Engineer: The target is the flagellar assembly factor FliW, from Bacillaceae.

Target sequence: MHIETKYHGTVTVTNEQCLQFNNGIPSFEEEKTFALLPFGEEATPFYILQSTNEPGLAFVVMTPFTFFPDYEAKLSDQTVEDLAIADPAEVQLLVILTLKDTLQASTANLRGPIVVNTRTREAKQIALTETDYHTRHPLEAAQPAGQKGE

Starting binder: QSDANPPLEFVEDEDGYVVVRPARPLPPGAFRRARRILRRIIRRLRRLARRMGFNTLAFSALFQ

Predicted starting complex, target first:
């Protein structure tokens, strides 16, 4: 499958790279399909989440645990039902980054993770409640306690 | 490279909600590697932003 992107032109994507957001993403409710694309050929915790229909709409996302090892996502019963979540092996969590000119100025949306069912390829951005997580959580404040010299 | 998508586990909190978290700690050095990679990504995106006529990188949840 070929998709148009504003910054990289036409990109070939597989069905396994496409995620279905049945209700879109907040503020983009009409965008139902995004491709989850890696940066380059190596496996990293970072991806581009690119709209398959709107070339100028993309997010940089990451697996949160490398920066936030204690991160937990509390799922409502509705989320578990909507995504048909039954097995942790079928779940992937991603968080949207706000990247600035430096890592020090950059943040992650820990309050609004994207939950993916990897079996069905359905996804949803949720809003965590009763949490100290922020929508603009600093990445440089992520250093785990007890790690020194890193 | 197992830190790119680590195994997850479900636990139940005291109210019965499903909580998703890593099944085990990530390997040593995962944070340092991720920081180095993200700095490289930021540098790459800054170059792209300059080619598009922008003086600063400010990527968020949205492109306009």
């Amino acid at each position: 499958m070929h998709i148009e992107t504003k910054y990289h032109g036409t990109v070939t994507v597989t069905n396994e790279q496409c995620l279905q957001f049945n209700n879109g993403i907040p503020s983009f409710e009409e965008e139902k399909t995004f491709a989850l694309l890696p940066f380059g050929e190596e496996a990293t915790p970072f991806y581009i989440l690119q709209s398959t229909n709107e070339p100028g709409l993309a997010f940089v996302v990451m697996t949160p645990f490398t920066f936030f090892p204690d991160y937990e996502a509390k799922l409502s019963d509705q989320t578990v039902e909507d995504l048909a979540i039954a097995d942790p092996a079928e779940v992937q969590l991603l968080v949207i980054l706000t990247l600035k000119d430096t890592l020090q100025a950059s943040t992650a949306n820990l309050r609004g993770p994207i939950v993916v069912n990897t079996r069905t390829r359905e996804a949803k951005q949720i809003a965590l409640t009763e949490t100290d997580y922020h929508t603009r959580h600093p990445l440089e404040a992520a250093q785990p306690a007890g790690q020194k010299g890193e | 490279q197992s830190d790119a998508n680590p195994p997850l586990e479900f636990v139940e909190d005291e109210d019965g909600y499903v909580v998703v978290r890593p099944a085990r700690p990530l390997p040593p050095g995962a944070f340092r590697r991720a920081r180095r990679i993200l700095r490289r990504i930021i540098r790459r995106l800054r170059r792209l932003a300059r080619r598009m006529g922008f003086n600063t990188l400010a990527f968020s949840a949205l492109f306009q």

Analyst: All structures and binding effects here are computed predictions, not experimental measurements.

Engineer: Can I order alanine 34 to phenylalanine with isoleucine 42 to tryptophan without losing binding?

Analyst: No, predicted binding drops sharply. In the binder's helix, position 34 loses target Phe46 and Phe67, position 42 loses target Leu99, and the binder shifts. The rings are probably too bulky for this hydrophobic patch.

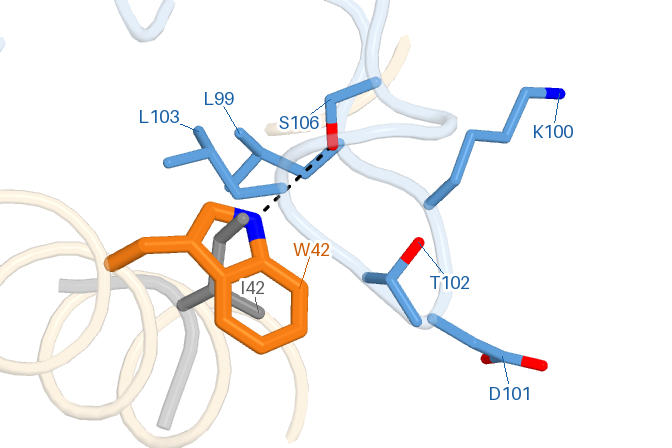
Isoleucine 42 to tryptophan near target Leu99 and Leu103, with the old side chain gray, the new orange and target residues blue. In every panel, a dashed line is a polar contact in that particular model; the discussion ignores those that don't recur across predictions.

Engineer: Which way does binding move with leucine 26 to histidine and leucine 62 to valine?

Analyst: Downward, in the prediction. His26 keeps the loop against target Phe65 and Thr66, and position 62 only grazes the target either way. Binder Leu38 loses target Phe67, which may contribute.

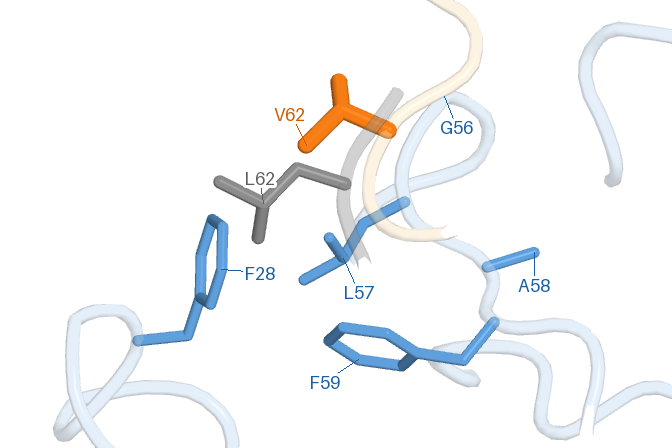
Leucine 62 to valine near target Gly56 and Ala58.

Engineer: Would proline 6 to tryptophan plus alanine 30 to serine be an upgrade?

Analyst: No, a predicted downgrade. Trp6 gives up proline's packing on target Phe65, and binder Ala4 loses its hydrogen bond to target Thr63. Position 30 stays marginal.

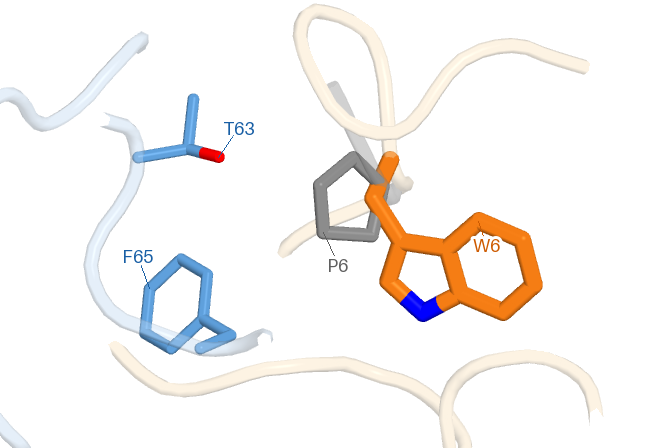
Proline 6 to tryptophan beside target Thr63 and Phe65.

Engineer: Does proline 6 to valine with glutamate 9 to aspartate bind more tightly than the incumbent?

Analyst: No, modelled binding is weaker. Position 9 stays peripheral and Val6 keeps target Phe65, but the same Ala4 hydrogen bond disappears. Proline's rigidity may hold this binder loop in place.

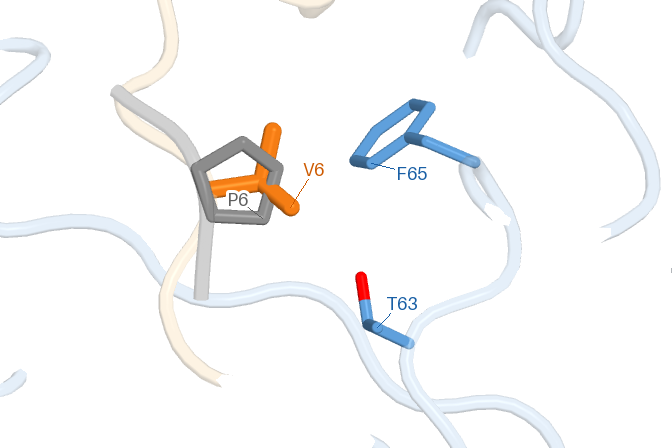
Proline 6 to valine beside target Thr63 and Phe65.

Engineer: What do glutamate 9 to glutamine and arginine 46 to glutamate do to affinity?

Analyst: Predicted affinity holds steady, so the incumbent stays. Gln9 remains peripheral and Glu46 hardly reaches target Asp101, which arginine lay against. A new contact between binder Phe54 and target Tyr7 may compensate.

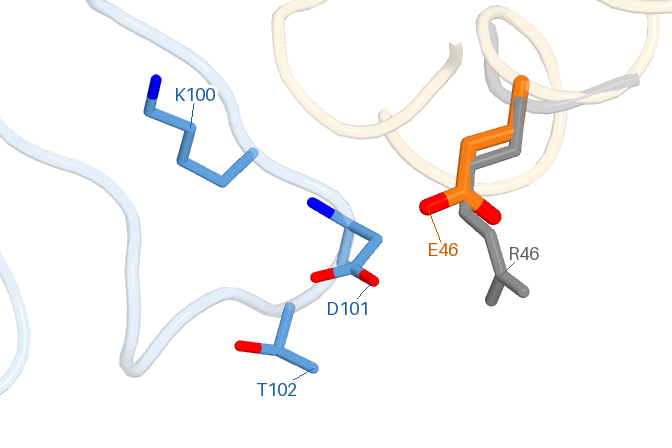
Arginine 46 to glutamate near target Asp101.

Engineer: Is proline 22 to tyrosine with isoleucine 37 to tyrosine safe to order?

Analyst: No, binding is expected to fall steeply. Tyr22 keeps target Phe65, and Tyr37 adds target Phe39 and Glu42 to Thr44 and Phe46. Yet binder Leu38 loses target Phe67, so the extra bulk may unseat the helix.

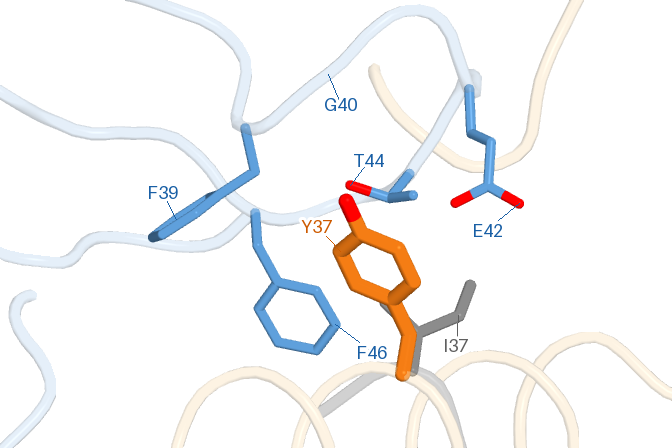
Isoleucine 37 to tyrosine among target Phe39, Glu42, Thr44 and Phe46.

Engineer: Give me the direction for aspartate 3 to glutamate with glutamate 12 to arginine.

Analyst: Upward: predicted binding improves, and this mutant becomes the incumbent. Glu3 only brushes the target. Position 12, previously without a steady partner, forms a salt bridge with target Asp77, the likelier source of the gain.

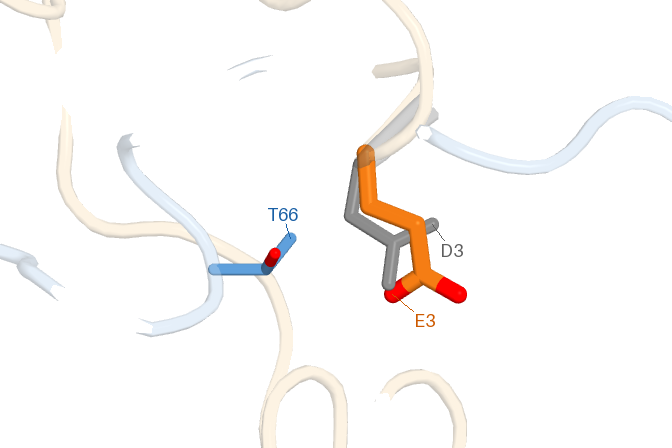
Aspartate 3 to glutamate near target Thr66.

Engineer: Suppose someone swaps arginine 46 to glutamate and leucine 48 to methionine. An upgrade?

Analyst: More of a wash, as modelled, and neither is kept. Met48 rests on target Tyr7 as leucine did. Glu46 puts a like charge near target Asp101, apparently at little net cost.

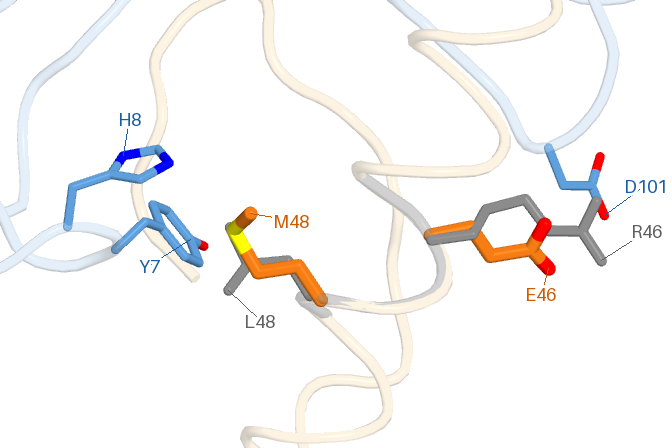
Arginine 46 to glutamate and leucine 48 to methionine, with target Asp101 and Tyr7.

Engineer: Is binding tighter with leucine 26 to glycine and serine 60 to lysine?

Analyst: No, it is predicted to weaken. Without a side chain, Gly26 loses target Phe65 and Thr66. Lys60 trades serine's packing on target Thr98 for glancing contacts. Either could be responsible.

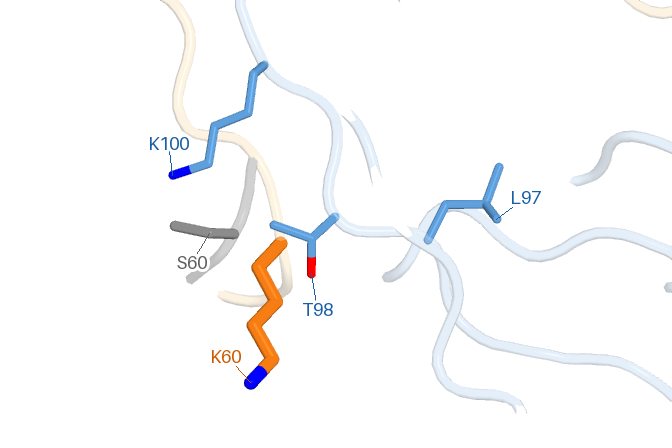
Serine 60 to lysine near target Leu97, Thr98 and Lys100.

Engineer: How do valine 18 to tyrosine and isoleucine 37 to histidine affect affinity?

Analyst: The computed affinity hardly moves, so the incumbent stands. Tyr18 keeps target Val80 and the backbone hydrogen bond to target Leu75, which needs no particular side chain. His37 preserves packing on target Thr44 and Phe46.

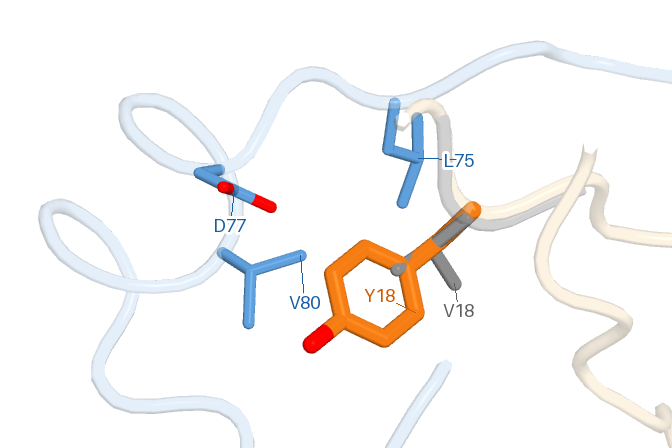
Valine 18 to tyrosine beside target Leu75 and Val80.

Engineer: Can I order arginine 32 to tryptophan with phenylalanine 59 to threonine without risking binding?

Analyst: Yes, predicted binding improves, and both swaps carry forward. Position 32 has no steady target contact either way. Thr59 leaves target Tyr7 but packs on Val60 and Leu99, retaining the backbone pairing with Leu99 and adding a hydrogen bond to that backbone. Its small hydroxyl-bearing side chain plausibly suits this spot.

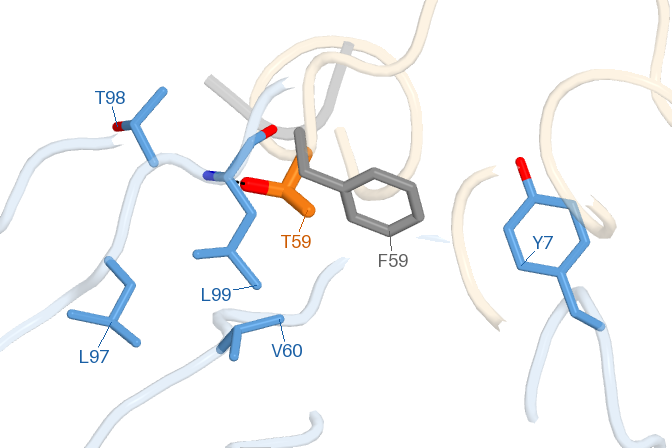
Phenylalanine 59 to threonine among target Tyr7, Val60 and Leu99.

Engineer: In which direction do phenylalanine 31 to methionine and leucine 45 to valine take binding?

Analyst: Downward, by prediction. Met31 still meets target Phe67 and position 45 stays marginal, but binder Leu38 and Leu57 both lose target Leu99. Smaller side chains may loosen the packing.

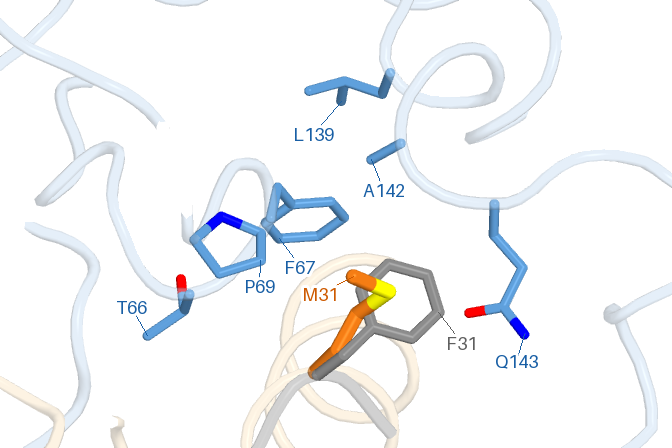
Phenylalanine 31 to methionine near target Phe67 and Ala142.

Engineer: Would leucine 26 to phenylalanine plus leucine 38 to isoleucine be a step up?

Analyst: No, a large predicted downgrade. Phe26 keeps leucine's partners, while Ile38 holds target Phe46, Leu99 and Leu103 but loses Phe67. Branching nearer the backbone may fit poorly, though Phe26 could share the blame.

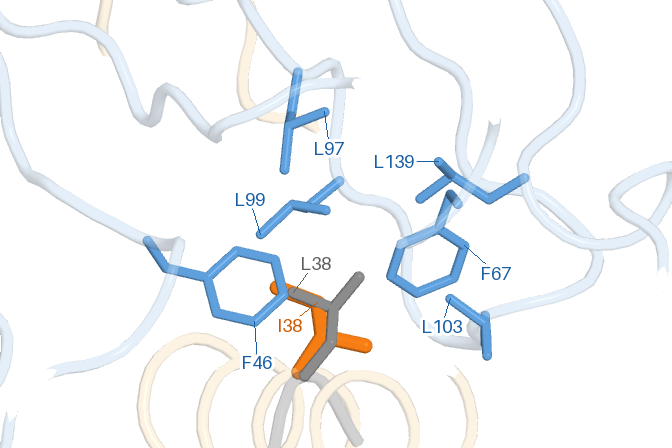
Leucine 38 to isoleucine among target Phe46, Phe67, Leu99 and Leu103.

Engineer: Does leucine 26 to tyrosine with isoleucine 42 to leucine bind more tightly than the incumbent?

Analyst: No, modelled binding is much weaker. Tyr26 retains target Phe65 and Thr66, but Leu42 abandons target Leu99 and Leu103 for Thr102, and binder Arg46 loses a salt bridge to target Asp101. Shape seems to matter beyond hydrophobicity.

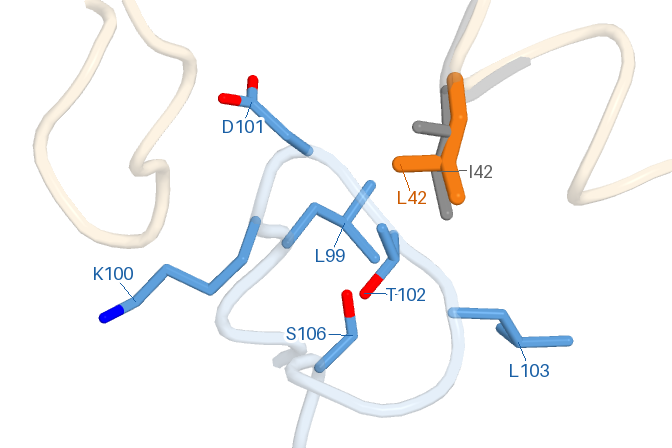
Leucine 42 replacing isoleucine near target Leu99, Thr102 and Leu103.

Engineer: What do leucine 38 to alanine and leucine 62 to isoleucine do to affinity?

Analyst: They lower the predicted affinity. Ala38 keeps only target Phe46, presumably too short for Phe67, Leu99 and Leu103. Ile62 loses the packing and hydrogen bond that leucine makes with target Tyr7 in the incumbent.

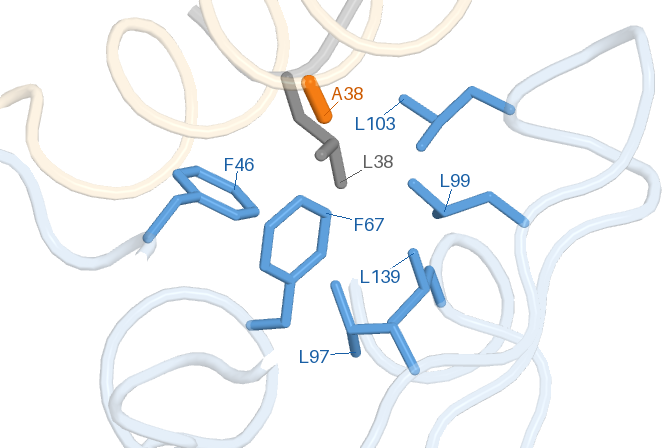
Leucine 38 to alanine among target Phe46, Phe67, Leu99 and Leu103.

Engineer: Can I safely order proline 22 to leucine with threonine 59 to phenylalanine?

Analyst: No, binding is expected to drop. Leu22 keeps target Phe65, but the restored Phe59 forfeits threonine's packing and hydrogen bonds at target Leu99. That supports threonine without isolating its effect.

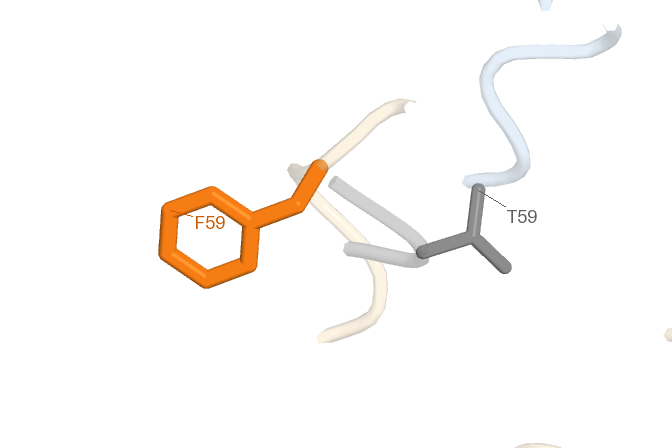
Threonine 59 to phenylalanine, with the old binder laid onto the new pose and no target residue close enough to draw.

Engineer: Which way does binding go with phenylalanine 31 to tyrosine and alanine 58 to aspartate?

Analyst: Upward, in the prediction, making this mutant the incumbent. Tyr31 keeps a ring on target Phe67 and adds a hydrogen bond to target Glu140. Asp58 lies against target Lys100 as alanine did, now with a complementary charge. Either swap could help.

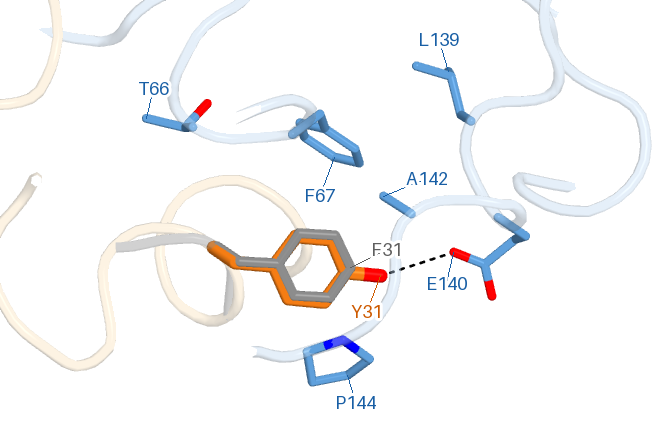
Phenylalanine 31 to tyrosine beside target Phe67 and Glu140.

Engineer: Which design is best overall?

Analyst: That last mutant, predicted to bind far better than the start. It carries Glu3, Arg12, Tyr31, Trp32, Asp58 and Thr59.

Its sequence: QSEANPPLEFVRDEDGYVVVRPARPLPPGAYWRARRILRRIIRRLRRLARRMGFNTLDTSALFQ

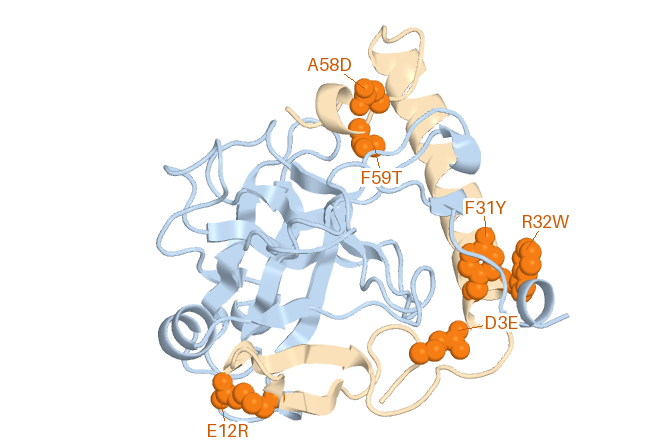
The final complex, with the target pale blue, the binder pale orange and side chains that differ from the start as orange spheres.

Engineer: What does this target want from a binder?

Analyst: The predictions favor closely fitted aliphatic side chains on the binder's helix: Ala34, Leu38 and Ile42 against target Phe46, Phe67, Leu99 and Leu103. They also favor Pro6, Pro22 and Leu26 around target Phe65, and binder strand residues 18 and 20 pairing with the backbone of target Leu75 and Ala73.

Around those, they favor well-matched polar groups: binder Arg12 for target Asp77, Tyr31 for Glu140, Thr59 for the Leu99 backbone and perhaps Asp58 by Lys100. Binder positions 18, 46 and 48 appear tolerant. Avoid large rings at 34 and 42, reshaping Leu38 or Ile42, and replacing those prolines or Leu26. Since every swap came with a partner, these individual preferences remain inferences.